Redesigning a minibinder against a GerAC-like domain

The target is a spore germination GerAC-like C-terminal domain-containing protein from Bacillales.

Target sequence: MRKSTFLILLCLLTGCSVQQQIDKVGMTDTVAIDAAYDSKGNPSETEMSVAASIPKAGGLQGRTVEIVQTTASSPKEARAIFTRKSDKALVIGQLRCLLIGKELAKQGIFRLLDSYRRDSAVGERLKIVIVSGNSVDLLTKKYPQHGLIGTKINLMLEQQFKTHEAPNITLYSFVRDYYDDSVDPVVPLIMIKKDDVEMDGIALMKKDRYVGKIPSDQAVFFEMLHKNADNGTIHIDFIEHSTGKKESALISAIDSKRMVQVLSANEDDEHLKINILVKLDGIILEYSGMKTFSEKEERLALNEDLSKAIQTQLEAIIRLVQRTGADNLGIGTYVQNQVSYGKWKSLHWDDIYPHANIQVNVETQIRDYGMIR

Starting binder sequence: MDKKMTRKELFKEMFKLWDKYLKAGGKGNDPDDRGARINRAFRAFLNKKERERFDELMEELFKR

A model of the two together, with the target as the first chain:
């Protein structure tokens, strides 16, 4: 009788414990981190501002989220503080997005990212995003049209990546680029705009430090220089060949292929020449002019005018990137692969890149003019 | 006639060599590579005469 009573009591204790553990887990979805400042407005050397979003389990289909925030000396300390104040054990195995404020990004983010990389619970596919302003403010702000801003951010980044308007940057890909002396990383840049969150472009990093951006309306042109792109949409203003007047076109279903070639890499630095060739085709959805493109000469002239206008845009982006001193297009990877290791080291690529002789050449072919009248 | 090629003709001829590489099973994109290995593979695919021709076309385009 005593042994049976003890066995029954033991079964009851285990049953209750299992149920409470399941109900007491909070799965952190998004973390936001910013620089912290002392009372004089100077950046803190020891503290950072941290917020986390935790979707409620069994809630209204992820429409409700708990937001926690603190100042702490590290992300792990912040998580410990949140856990001590919560009725839930907070886990980061489902962390999808890390938001980093621009001011912190200017100071360098590698130590922060390395902390997450060394955590065995964190997936290497964690998205890395920079916020133009304060990332904690972005995460904690109330959005009347969005109950779950972390979900909106994640979906927005996925859509922008599919249309080549934002890079897909993970913890893995950022750390890979950080350790590569022939390239500098990029990161998606977002901002608060009124009561919503929008893209603010592409953050340009020199190693782990924010040094500039590509504006949102130029992001697709940057991506055309950065990789081959299929599907997407371009708005382009151009000078019409025969009239000298400004016209515009919306080009969709694009197929953009590029080649990067290096000439004279084994000669002295003055003979180093880089040529970027971009072959673009697509369809016209909208056109501001009066042409119908029924005649071959009109179609050929359009292709030439578009090529010139797109080339001008790409040239401006190349100069913008060179002015930061960061090789965010990875031109250095092509140079490194054409020379000996000894030649590569002697080049001091960081000193050459800002003034490297880079030429871009664009050829555009429109496949279909839609129902242009 | 030994007329100087137009920008468009130079561009077209260079992309014919690229398309030949792709048709032969060459990779045109690799998400884990910025294109450095792809560029090396393309140039290795070209024989010596083709590579010299490609570089000649590049120099002519660069003068423009």

All structures and binding changes described here are computational predictions rather than measurements.

The first design, Phe62Lys, is predicted to underperform the starting binder, which remains the incumbent. In the binder's third helix, Phe62 rests against target Lys273, Asn275, Asn357 and Gln359, whereas lysine reaches only target Leu263. A flexible, charged chain is probably a poor substitute for a broad ring on this surface.

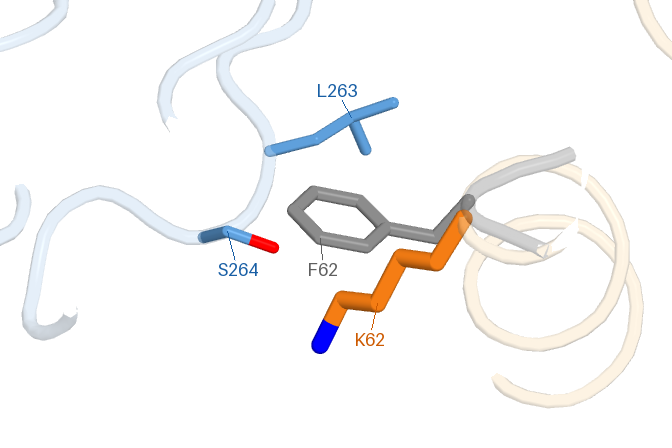
Phe62Lys near target Leu263 and Ser264, with the old binder overlaid on the new pose, the old side chain gray, the new one orange and target residues blue. The close-ups each come from a single predicted structure, whose polar contacts are dashed; the description keeps to bonds found in a majority of the models.

Glu59Val, in the same helix, is a predicted gain for binding and becomes the incumbent. Glutamate lay against target Leu263, while valine makes no lasting target contact. Elsewhere, binder Phe62 gains contact with target Gln261, and binder Asn29 hydrogen bonds to target Asn228. The benefit may be indirect, or may come from removing a charge beside a hydrophobic residue.

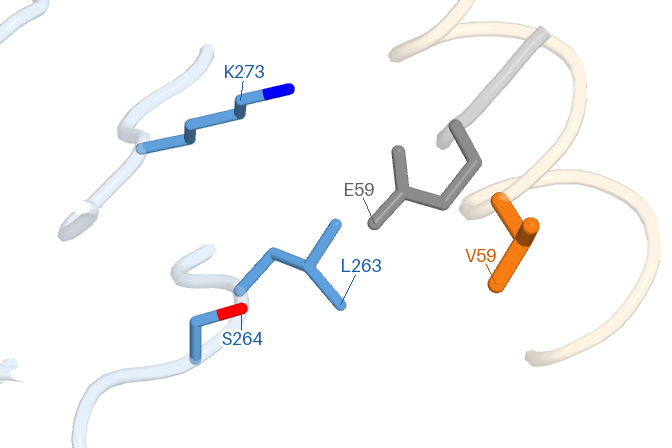
Glu59Val with target Leu263, Ser264 and Lys273.

With Phe62Leu, the modelled hold on the target loosens, so phenylalanine stays. In the incumbent, its ring covers target Gln261, Leu263, Lys273, Ile274 and Asn275; leucine only grazes Leu263, Asn275 and Asn361. Together with the lysine result, this suggests that the site rewards a large, flat side chain, and that hydrophobicity alone is insufficient.

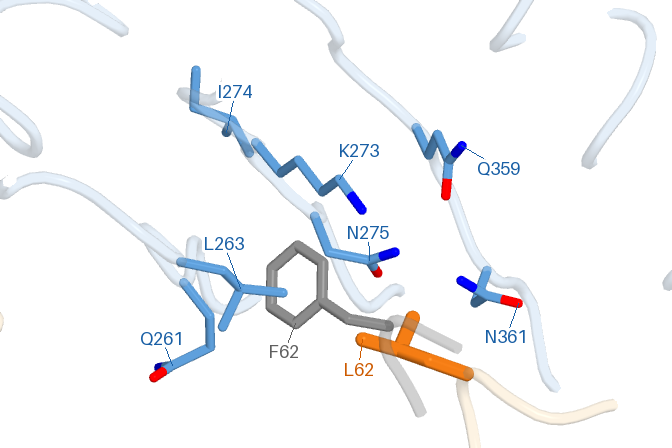
Phe62Leu with target residues including Gln261, Leu263 and Asn275.

Arg7Lys/Gly28Glu/Leu61Val is predicted to outperform the incumbent, and all three replacements are carried forward. In the first helix, Lys7 keeps arginine's hydrogen bond to target Asn361 and adds one to the backbone of target Val362. In the loop, where glycine scarcely met the target, Glu28 forms a salt bridge with target Lys257 and a backbone hydrogen bond to target Asn228, although it also approaches the like charge of target Asp255. Val61 retains leucine's contact with target Leu277 and adds Asn361. The binder also shifts its pose, and this design alone cannot apportion the credit.

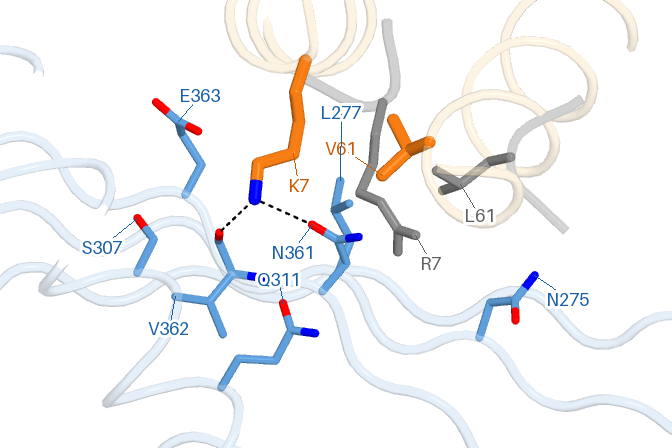
Arg7Lys and Leu61Val with target residues including Leu277, Asn361 and Val362.

Asp55Lys amounts to a large predicted loss for binding and is discarded. Asp55, in the binder's third helix, hydrogen bonds through its backbone to target Gln261. With lysine, no reliable bound arrangement emerges, so there are no new contacts to compare. A short, acidic side chain may be important here, but a backbone bond does not by itself explain so large an effect.

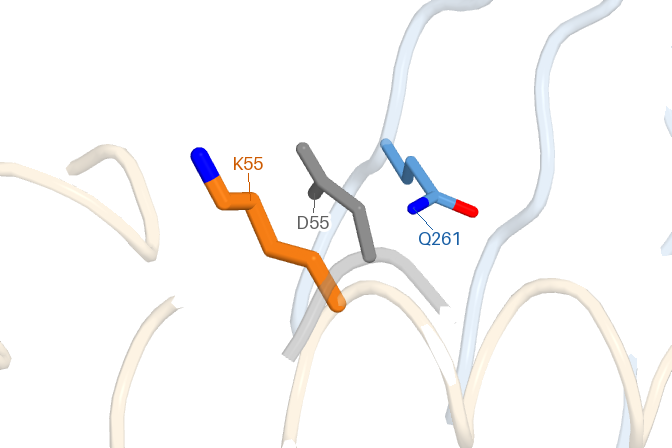
Asp55Lys with target Gln261.

With Met14Tyr/Phe54Leu/Asp55Gln, the computed hold weakens sharply, and the incumbent stands. Met14 in the binder's first helix lay against target Leu277, Phe54 in the third against target Met259, and Asp55 bonded to target Gln261. Again the binder cannot be placed with confidence. Losing Asp55 is common to this design and the previous one, but altered packing at either hydrophobic position could also be responsible.

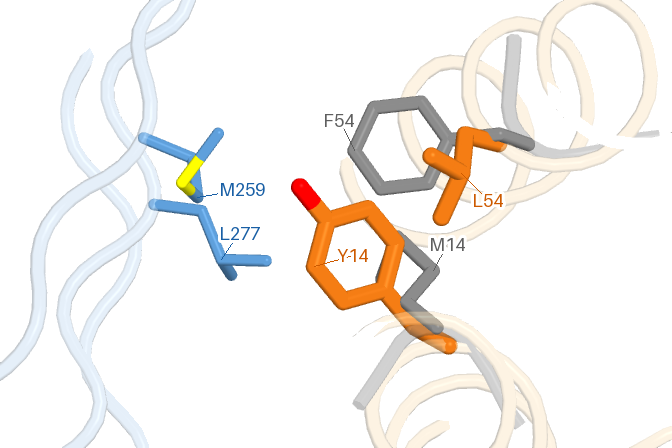
Met14Tyr and Phe54Leu with target Met259 and Leu277.

Met14Ile outperforms the incumbent in the prediction and takes its place. Isoleucine keeps methionine's contact with target Leu277, while binder Met58 gains contact with target Met259 and binder Glu28 no longer sits close to target Asp255. The stiffer, branched side chain may help the hydrophobic faces of the helices settle against the target's strands.

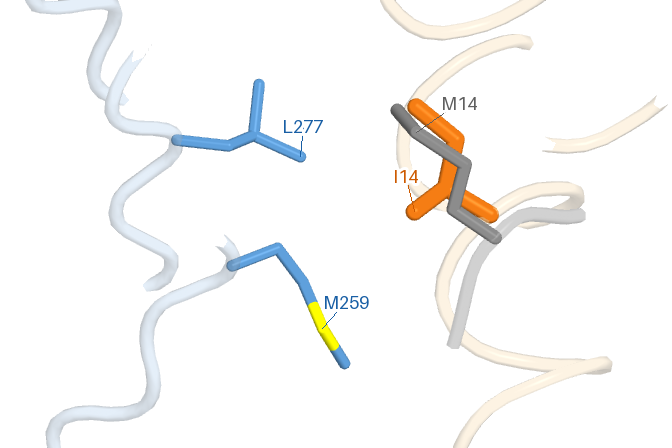
Met14Ile with target Met259 and Leu277.

Lys7Phe/Asp32Glu/Phe54Trp is a large loss for predicted binding and is not kept. Phe7 touches target Asn361, but its ring cannot supply lysine's hydrogen bonds to that residue and the Val362 backbone. In the loop, Glu32 preserves the salt bridge to target Arg176 and adds a hydrogen bond to target Tyr172. Trp54 still meets target Met259. The bridge from binder Glu28 to target Lys257 also disappears. These lost polar contacts are plausible causes, though no replacement can be blamed individually.

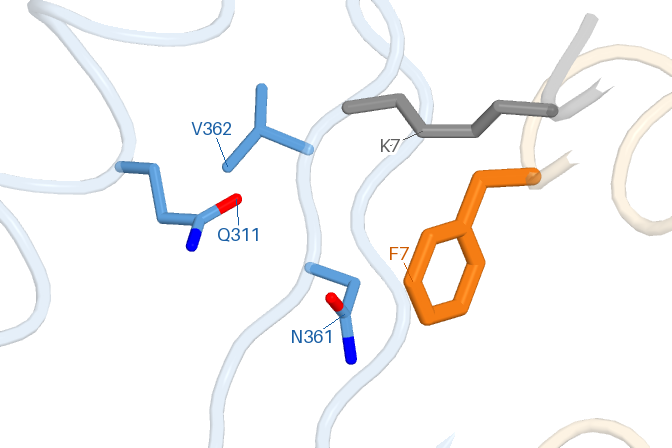
Lys7Phe with target Gln311, Asn361 and Val362.

With the reversion Glu28Gly, the binder's predicted grip slackens, so glutamate is retained. Glycine preserves the backbone hydrogen bond to target Asn228, but gives up the packing against that residue and the salt bridge with target Lys257. This isolates one of the three earlier replacements and suggests that a side chain reaching these residues helps anchor the loop.

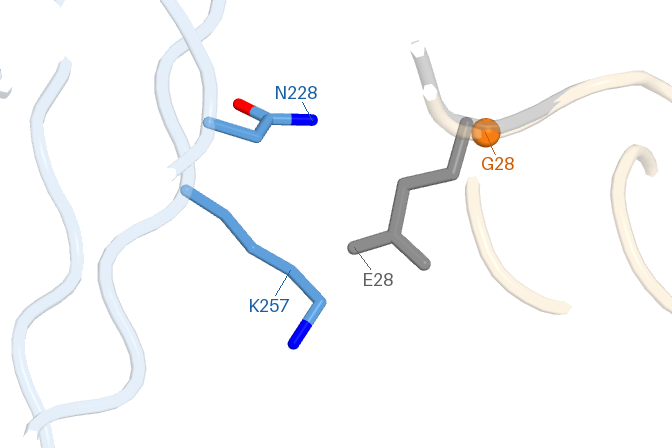
Glu28Gly with target Asn228 and Lys257.

Asn29Leu, at the next loop position, is expected to roughly match the incumbent and is not adopted. Leucine still lies against target Asn228 but cannot make asparagine's hydrogen bond to its backbone. Binder Asp33 meanwhile gains a salt bridge with target Lys227, and the contacts of binder Arg34 rearrange. The lost bond appears to be dispensable or compensated.

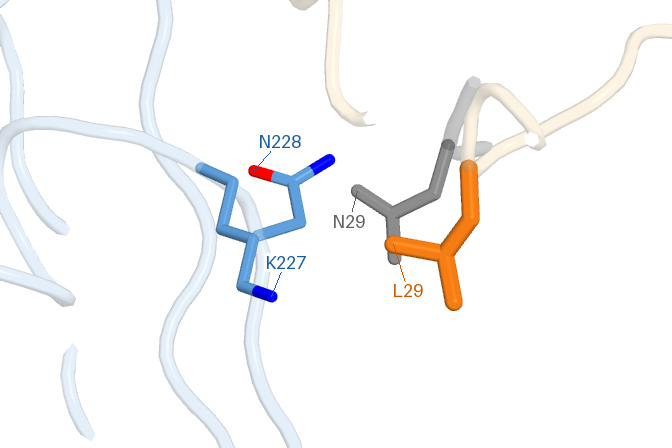
Asn29Leu with target Lys227 and Asn228.

Ala36Thr counts as a predicted loss for binding, and alanine remains. At the start of the binder's second helix, Ala36 fits against target Thr333 and Tyr334, and its backbone hydrogen bonds to target Asn337. Threonine keeps only the Thr333 contact. Its branched side chain probably prevents the close approach that a methyl group allows.

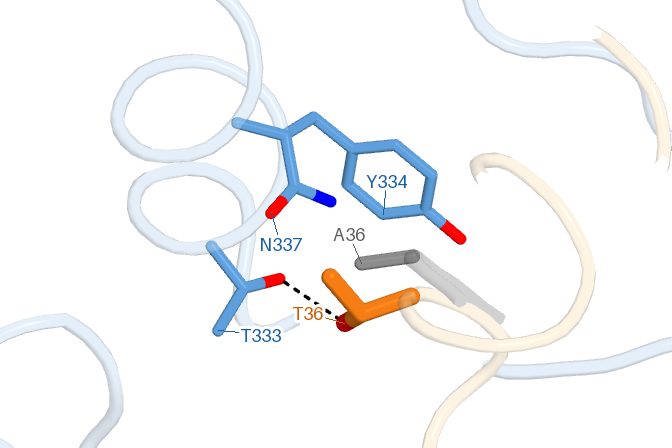
Ala36Thr with target Thr333, Tyr334 and Asn337.

With Phe11Lys, the modelled hold is essentially unchanged, and the incumbent is kept. Phe11, in the first helix, contacts target Leu277, Lys279, Val362 and Glu363. Lysine still lies along Leu277, forms a salt bridge with Glu363, and hydrogen bonds to Asn361 and the Val362 backbone. Binder Lys7 loses those same hydrogen bonds, so the new lysine seems largely to take over an existing role.

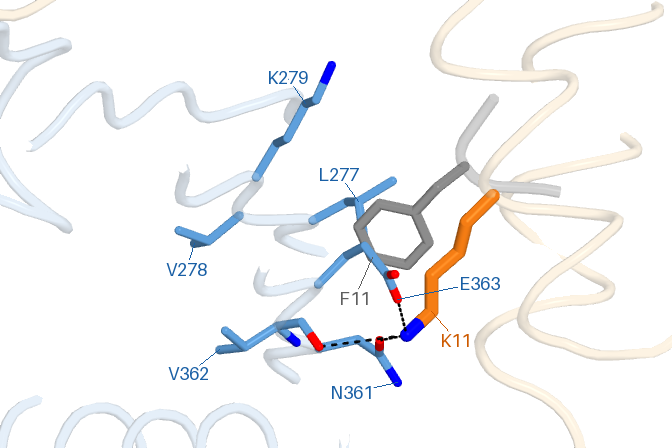
Phe11Lys with target residues including Leu277, Asn361, Val362 and Glu363.

Lys8Arg/Glu28Tyr/Arg34Ser performs about as well as the incumbent in the prediction and is not carried forward. Arg8, like lysine, rests on target Glu363. Tyr28 gives up the salt bridge but lies against target Asn228, Asp230 and Lys257 and hydrogen bonds to target Asp255. Ser34 retains none of arginine's extensive loop contacts, including a salt bridge with target Asp177 and hydrogen bonds to the backbones of target Asp184 and Asn328. Tyrosine may compensate, or Arg34, which sits near the like charge of target Arg176, may contribute less than its contacts imply.

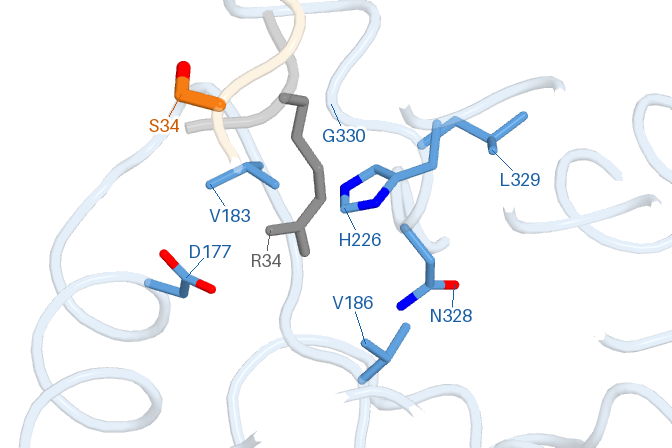
Arg34Ser with target residues including Asp177, Val183 and Asn328.

Met58Gln is a setback for predicted binding, so methionine stays. From the third helix, Met58 spans target Met259, Gln261, Asn275 and Leu277. Glutamine hydrogen bonds to Asn275 and still touches Gln261, but leaves both hydrophobic partners, and binder Asp55 loses its bonds to Gln261. The new polar contacts apparently do not repay these losses.

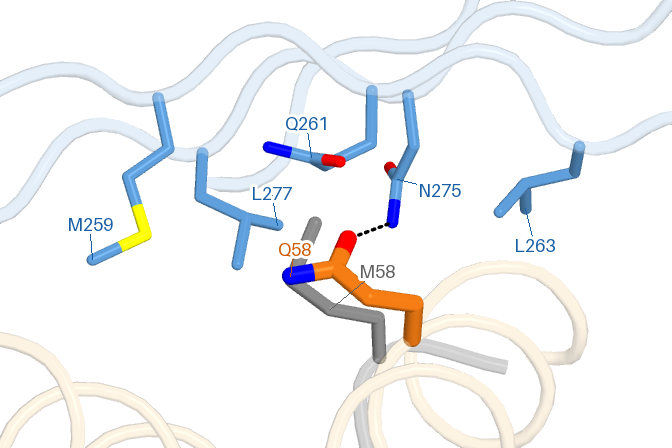
Met58Gln with target residues including Met259, Gln261, Asn275 and Leu277.

The best design overall carries Arg7Lys/Met14Ile/Gly28Glu/Glu59Val/Leu61Val. It is predicted to bind far better than the starting binder, with a confidently modelled interface.

Final binder sequence: MDKKMTKKELFKEIFKLWDKYLKAGGKENDPDDRGARINRAFRAFLNKKERERFDELMVEVFKR

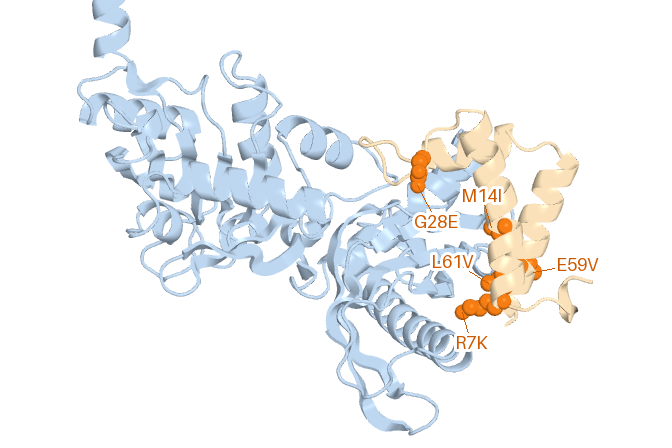
The final complex, with the target pale blue, the binder pale orange and side chains that differ from the start shown as orange spheres.

The predictions favor hydrophobic coverage of the target's strands around Met259 and Leu277, supplied by binder Phe11, Ile14, Phe15, Trp18, Phe54, Met58 and Val61. They prefer an aromatic ring at binder position 62, a small side chain at 36, and valine over glutamate at 59. Around this packing, they favor aspartate at 55 beside target Gln261, a side chain at 28 that reaches target Asn228 and Lys257, and probably a hydrogen bond donor such as Lys7 near target Asn361 and Val362. Binder positions 11 and 29 tolerate the replacements tried, and Arg34 can be lost in at least one combination. The changes to avoid are lysine at 55, glutamine at 58, lysine or leucine at 62, threonine at 36 and glycine at 28.